# Replacements in a minibinder against a DUF3969 family protein

The target was a DUF3969 family protein from Bacillota.

Target sequence: MKLIIEIDNDTYLQSYLSILSIGVLECLEKKLISYDDAMNILYFPGIIDKFEEIFPDLGNALHLGTELEDVAELIPEKLAQSICEIRKLNSKSIKFDASKKQHVFYKLI

Starting binder sequence: MTTEEAEELKEEFKEEYPEVFDTSPGRGAYVGLAGAVNGFKILREQGVSSSDAIDAIVNLLEEAYLVFKERFDEETTKALKAYIDALRKRA

The predicted pose of the binder on its target:
Amino acid sequence: MKLIIEIDNDTYLQSYLSILSIGVLECLEKKLISYDDAMNILYFPGIIDKFEEIFPDLGNALHLGTELEDVAELIPEKLAQSICEIRKLNSKSIKFDASKKQHVFYKLI
Amino acid sequence: MTTEEAEELKEEFKEEYPEVFDTSPGRGAYVGLAGAVNGFKILREQGVSSSDAIDAIVNLLEEAYLVFKERFDEETTKALKAYIDALRKRA
């Protein structure tokens, strides 16, 4: 079974991924998920290539997200700073879409 | 709804549905919930009305619920539905 998520609006795409990113960060901080869970949900290695040139704030946030496990393992004293920076970048990327048009479509195949 | 009330509602669901965290899908659902509450708070800080911010969050969560309700375990489905219903009462 495969889940496909389609998002047909750039503003909503940035908001959706930034909301998901902030949820991942909160759950990591509260130790409700593992870093493996975070990588499987959002911070997988290929995610950066999709967004860096188009959405710099989101791309930077996702790039930092992919490094969190290494930071936690190798430089744990900087983990809180990394998470804070990701939250800041994601907050900049969240926008309200007054159209209220549906832009996120979930499909099970 | 205030941002404090949204945070409290989220924590209530975490406390009422602890078994959700026993599975990977349940933890993923809670990640989405936590993100949605934070998104609500950010929209409120940007000056979006409580009603519009709730509508945006409810629309996102409800679409996920409708697609996944037969694929989540029963406890995860109940938790997500209860949260969506609680948010609608506050719109």

All structures and outcomes here were predicted by computation, and none was measured in the laboratory.

## Step 1: Gly28Leu

Gly28Leu, in the binder's third helix, left predicted affinity about where it was. The glycine had no consistent partner, whereas the leucine reached target Ile41. That added hydrophobic contact brought no clear benefit, so the starting sequence remained the working design.

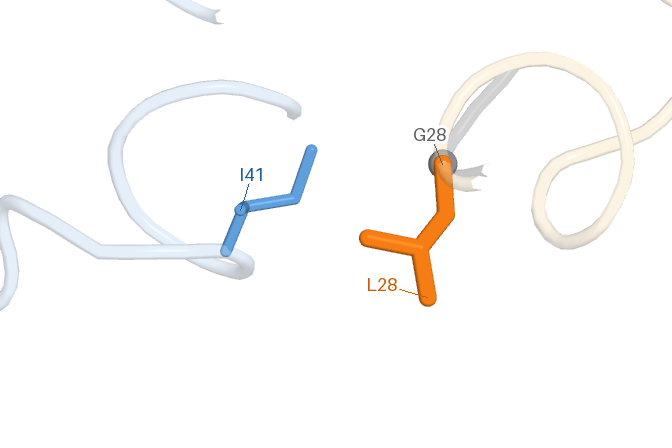
Gly28Leu beside target Ile41, with the old side chain in gray, the new one in orange and target residues in blue. Only one of the repeated predictions is pictured each time, with dashes for its possible hydrogen bonds; the text goes by what most predictions agree on, which may be fewer bonds.

## Step 2: Lys10Gln and Ala64Trp

With Lys10Gln in helix 1 and Ala64Trp in helix 4, predicted affinity fell sharply. Binder Lys10 had formed a salt bridge with target Glu26, close to the like charge of target Lys30, and Ala64 had rested against target Tyr106. The variant could not be placed reliably on the target. Losing the salt bridge, adding a bulky indole, or both could have been responsible, and neither replacement was kept.

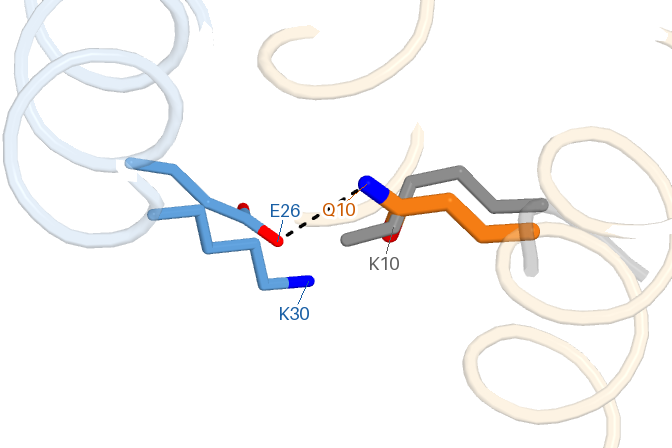
Lys10Gln with target Glu26 and Lys30.

## Step 3: Ala64His

Ala64His raised predicted affinity by a large margin. Where alanine had touched target Tyr106, histidine lay against target Tyr16 and hydrogen-bonded to it. An imidazole offers both a flat face and polar nitrogens, which probably made it a good match for the tyrosine.

Elsewhere, binder Glu7 gained a salt bridge with target Lys30 and binder Val31 reached target Ile41, while binder Leu60 lost target Val104. The benefit may therefore have included a broader adjustment of the interface. This variant became the working design.

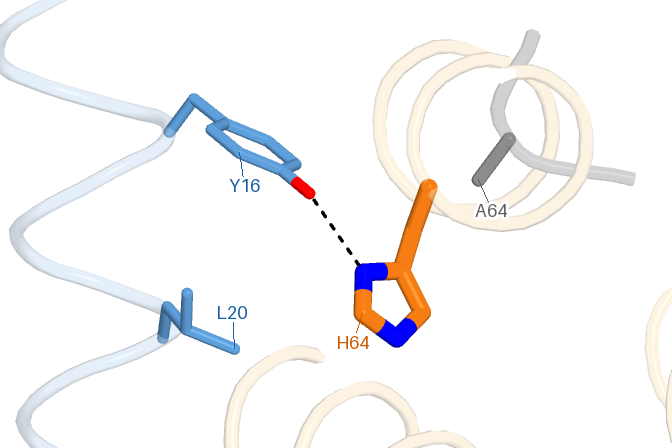
Ala64His with target Tyr16 and Leu20, the old binder superposed on the new pose.

## Step 4: Val31Leu and Ala34Gly

Pairing Val31Leu with Ala34Gly in helix 3 caused a steep fall in predicted affinity. Val31 had nestled among target Gly23, Val24, Cys27, Ile33 and Ile41, while Ala34 had grazed target Gly23, Glu26 and Cys27. No dependable binding mode emerged, and the pair was dropped. Leucine may have been too long for the site, or glycine may have loosened the helix, but their effects could not be separated.

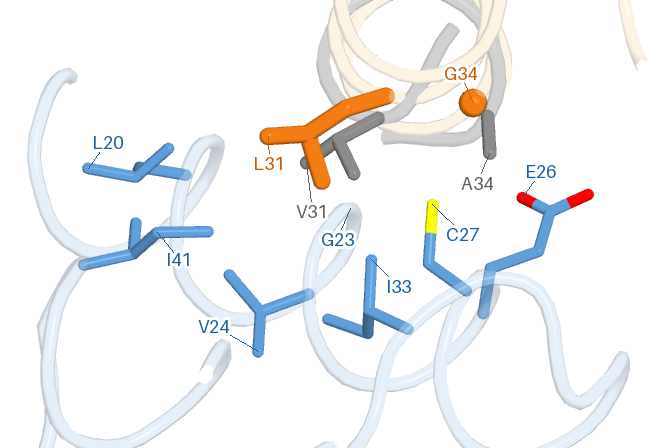
Val31Leu and Ala34Gly among target residues including Gly23, Val24, Glu26, Cys27 and Ile33.

## Step 5: Leu60Ser

Leu60Ser, in helix 4, lowered predicted affinity. In the working design, the leucine lay against target Tyr12 and Ile19. Serine held no lasting contact, and the binder sat differently on the target. A short, polar side chain presumably could not cover this hydrophobic patch, and leucine was retained.

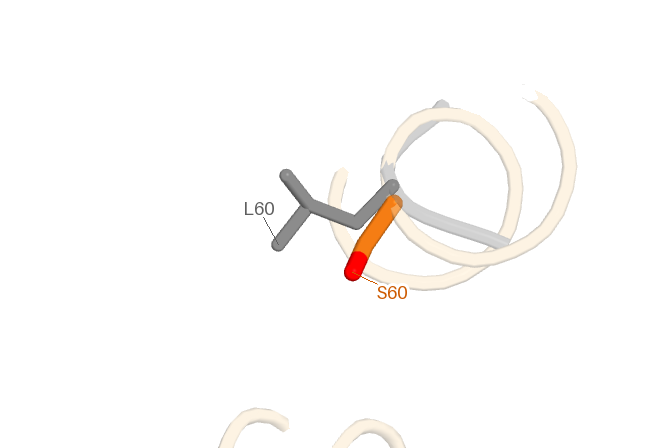
Leu60Ser, with the old binder superposed on the new pose.

## Step 6: Asp52Trp

When Asp52Trp was made near the start of helix 4, predicted affinity fell a long way. The aspartate had leaned on target Phe96, but with tryptophan the arrangement of the complex became uncertain. Although aromatic rings often pair well, this one may have been too bulky for the space. It was not carried forward.

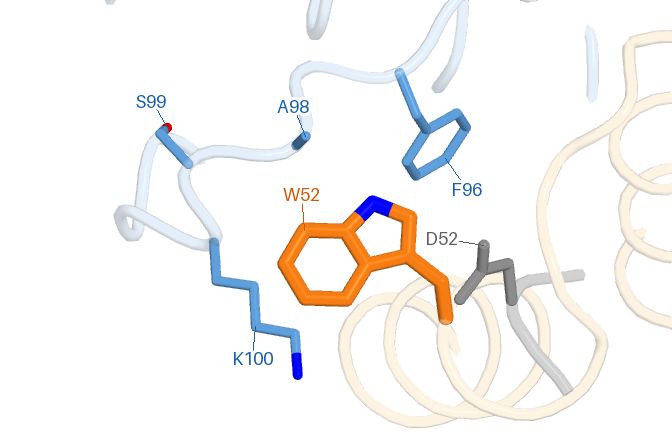
Asp52Trp near target Phe96, Ala98, Ser99 and Lys100.

## Step 7: Gly35Ala

Gly35Ala, in helix 3, sent predicted affinity down sharply. The glycine had just brushed target Ile19 and Gly23, and the alanine variant had no well-defined placement. Alanine normally favors a helix more than glycine does, so the likely trouble was steric: the binder and target helices seemed to approach too closely for even a methyl group. Glycine stayed.

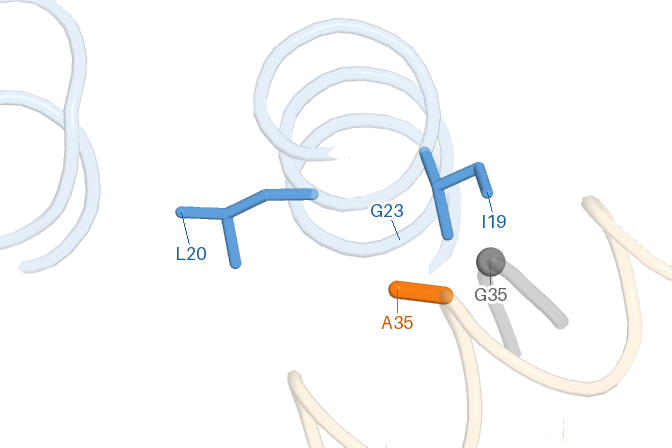
Gly35Ala opposite target Ile19, Leu20 and Gly23.

## Step 8: Gly35Tyr and Val67Tyr

Gly35Tyr in helix 3, combined with Val67Tyr in helix 4, also produced a large fall in predicted affinity. Gly35 had faced target Ile19 and Gly23, and Val67 had contacted target Ile5 and Val104. The variant gave no trustworthy complex and was set aside. Since alanine had already been costly at position 35, crowding there was a plausible cause, leaving the effect of Val67Tyr unknown.

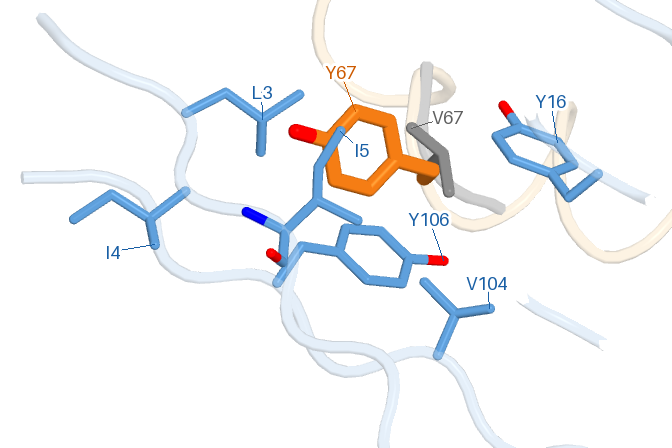
Val67Tyr near target residues including Ile5, Tyr16, Val104 and Tyr106, the variant superposed on the earlier pose.

## Step 9: Arg27His

With Arg27His, early in helix 3, predicted affinity fell. Arginine had lain along target Ile33 and Asp37 and formed a salt bridge with the aspartate. Histidine instead touched target Leu32 and hydrogen-bonded to its backbone. Being shorter and mostly neutral, it probably complemented this acidic spot less well, although contacts shifted elsewhere too, including loss of the bridge from binder Glu7 to target Lys30. The working design kept arginine.

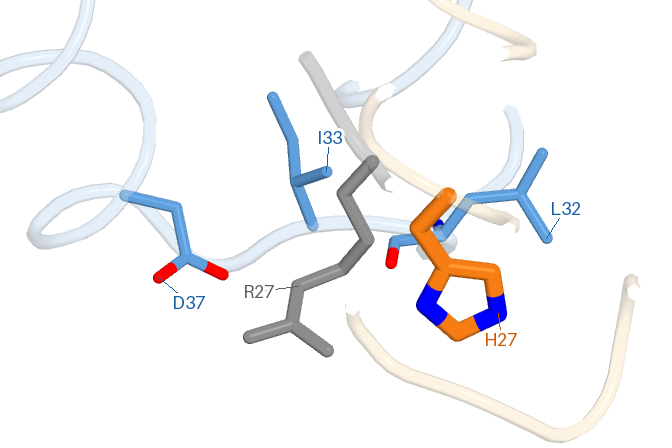
Arg27His with target Leu32, Ile33 and Asp37.

## Step 10: Asn38Arg

Asn38Arg, also in helix 3, cut predicted affinity severely. Asparagine had sat against target Ile22 and hydrogen-bonded to target Glu26. Arginine could in principle have paired with that glutamate, but no convincing bound arrangement was found. Its long side chain and broad guanidinium group may not have fitted, and the replacement was discarded.

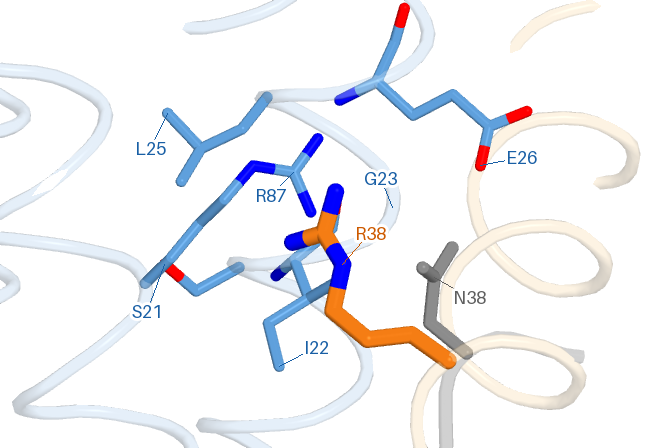
Asn38Arg near target residues including Ile22, Glu26 and Arg87, the variant superposed on the earlier pose.

## Step 11: His64Met and Val67Ala

Together, His64Met and Val67Ala in helix 4 lowered predicted affinity greatly. Methionine gave up the histidine's packing and hydrogen bond with target Tyr16 and only skimmed target Tyr106. Ala67 also met Tyr106, in place of the valine's target partners Ile5 and Val104.

Binder Glu63 returned to target Gln102 and Tyr106, and binder Phe68 to target Leu3, much as in the starting design. This was consistent with His64 positioning the helix, though Val67Ala could have contributed to the loss. Neither replacement was adopted.

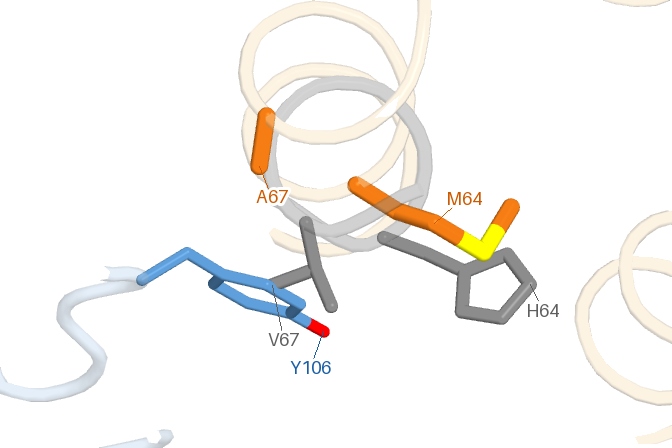
His64Met and Val67Ala with target Tyr106, the old binder superposed on the new pose.

## Step 12: Leu60Phe

After Leu60Phe in helix 4, predicted affinity rose. Leucine had contacted target Tyr12 and Ile19, whereas phenylalanine spread across target Tyr16, Ile19 and Leu20. Taken with the serine result, this suggested that the patch favored a large hydrophobic side chain.

Among other shifts, binder Arg27 exchanged its packing against target Ile33 and Asp37 for contact with target Leu32, including a hydrogen bond to its backbone. Phe60 joined His64 in the working design.

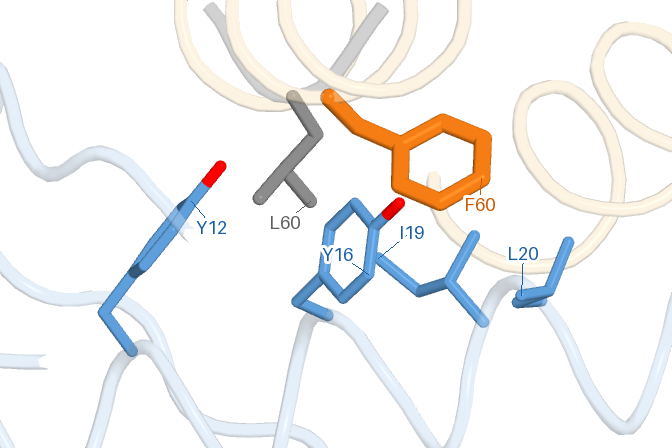
Leu60Phe with target Tyr12, Tyr16, Ile19 and Leu20.

## Step 13: Ala36Asp

Ala36Asp, in helix 3, brought a steep drop in predicted affinity. Alanine had made glancing contact with target Ile19. Aspartate found no stable partner, and the binder adopted another pose. A carboxylate was probably costly to bury beside this hydrophobic surface and may also have destabilized the helix, so alanine remained.

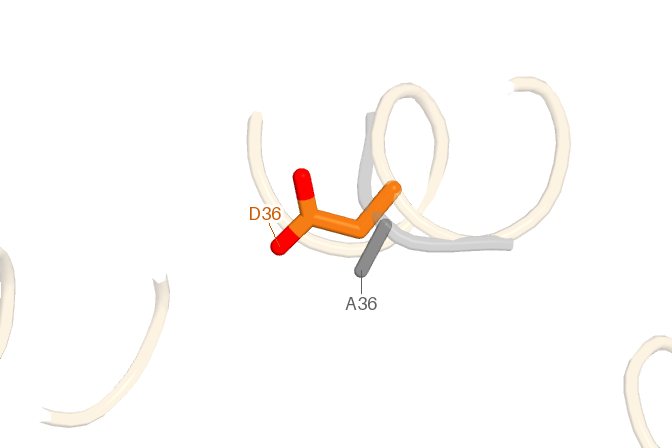
Ala36Asp, with the old binder superposed on the new pose.

## Step 14: Ile42Glu

Farther along helix 3, Ile42Glu made predicted affinity fall heavily. Isoleucine had fitted against target Ser91 and Ile94. Glutamate maintained no contact with the target, and the binding mode again changed. The likely cause was the exchange of nonpolar packing for a charge that prefers water. The working design was left as it was.

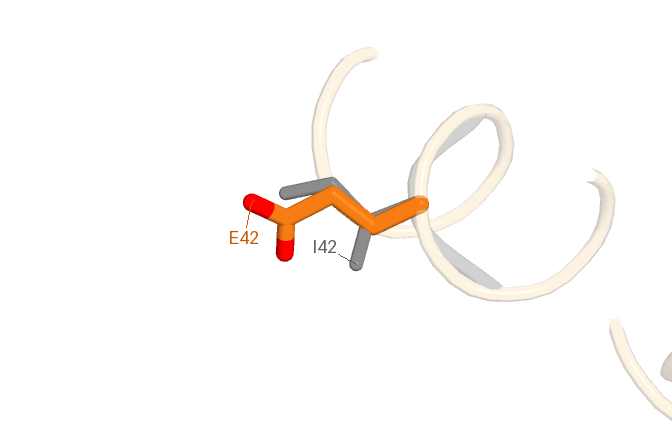
Ile42Glu, with the old binder overlaid on the new pose.

## Step 15: Gly28Leu and Glu63Leu

Combining Gly28Leu in helix 3 with Glu63Leu in helix 4 raised predicted affinity. Leu28 again reached target Ile41, where glycine had lacked a partner. Glu63 had lain against target Tyr12 and Tyr16 and hydrogen-bonded to the backbone of target Val104. Leu63 kept both tyrosines and traded that bond for packing against the valine.

Leucine plausibly suited these aromatic and aliphatic surroundings better than a charge did. Gly28Leu alone had been neutral in step 1, but that was before His64 and Phe60, so the gain could not be assigned to either replacement. Both entered the working design.

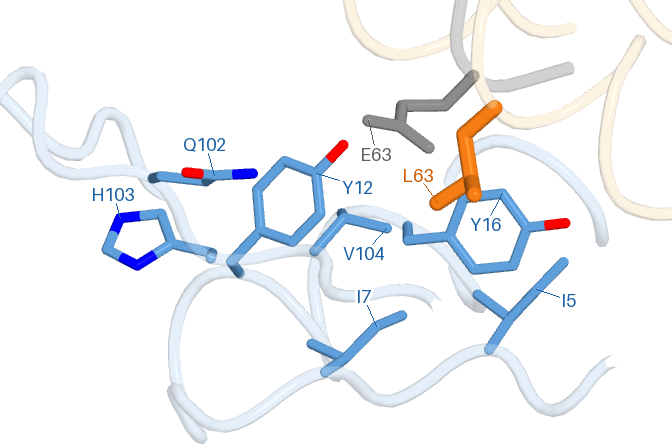
Glu63Leu among target residues including Tyr12, Tyr16 and Val104.

## Step 16: Asp52Met

Asp52Met, in helix 4, made no appreciable difference to predicted affinity. Methionine rested on target Phe96 just as aspartate had. The negative charge thus appeared dispensable, which supported bulk or shape as the difficulty with tryptophan in step 6. Aspartate was kept.

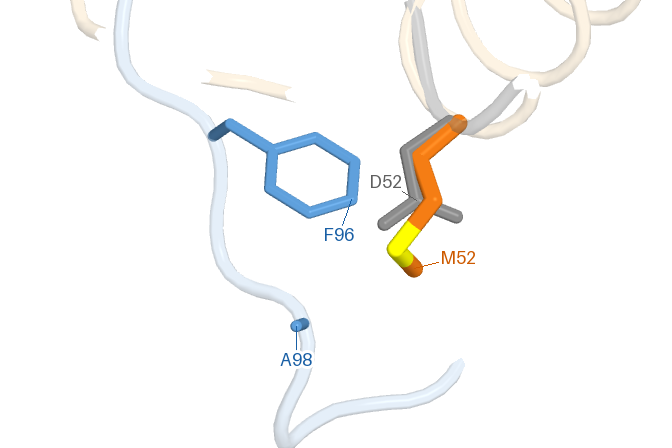
Asp52Met beside target Phe96 and Ala98.

## Step 17: Phe68Val

Phe68Val, in helix 4, led to a fall in predicted affinity. The ring had spanned target Leu20 and Ile41, while valine, apparently too short to reach them, made no persistent contact. Binder Arg71 also lost its hydrogen bond to the backbone of target Asn40. Phenylalanine stayed in the working design.

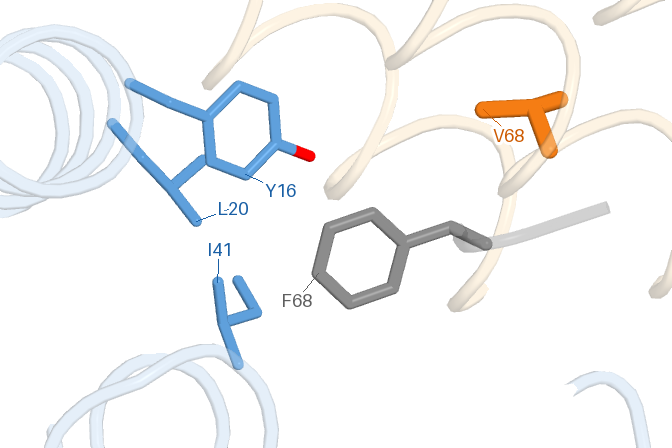
Phe68Val with target Tyr16, Leu20 and Ile41.

## Step 18: Asn38Lys

With Asn38Lys in helix 3, predicted affinity held roughly steady. Lysine preserved the contact with target Ile22 but lost the hydrogen bond to target Glu26. That bond therefore seemed inessential, and positive charge alone was unlikely to explain the arginine result in step 10. The replacement was not taken up.

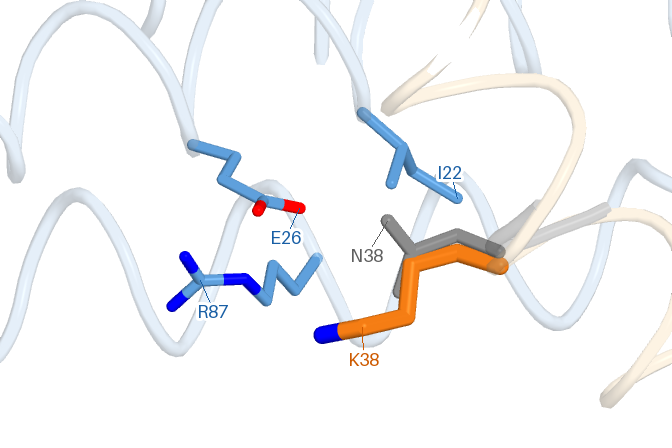
Asn38Lys with target Ile22, Glu26 and Arg87.

## The final design and what the target favored

The best design in the series came from step 15 and carried Gly28Leu, Leu60Phe, Glu63Leu and Ala64His. Its predicted affinity was far above that of the start, and its interface was modelled with confidence.

Final binder sequence: MTTEEAEELKEEFKEEYPEVFDTSPGRLAYVGLAGAVNGFKILREQGVSSSDAIDAIVNFLELHYLVFKERFDEETTKALKAYIDALRKRA

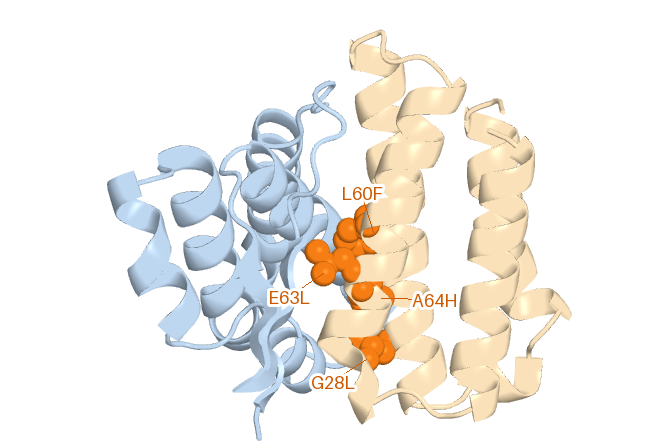
The final complex, with the target in pale blue, the binder in pale orange and side chains that differ from the start as orange spheres.

On binder helix 4, the predictions favored histidine at 64, which packed and hydrogen-bonded with target Tyr16 when introduced, flanked by large hydrophobic residues. Phenylalanine was preferred at 60, against target Tyr16, Ile19 and Leu20, and at 68, against target Leu20 and Ile41. Leucines at binder positions 28 and 63 were favored as a pair.

On helix 3, they favored a close fit, with glycine at 35, alanine at 36, and Val31 and Ala34 retained together. Arginine was preferred to histidine at 27, and nonpolar isoleucine suited position 42, beside target Ser91 and Ile94. There was some freedom at binder position 38, which accepted asparagine or lysine, and at 52, which accepted aspartate or methionine.

The predictions argued against adding a side chain at 35, placing acidic residues at 36 or 42, shrinking the hydrophobic residues at 60 or 68, and introducing arginine at 38 or tryptophan at 52.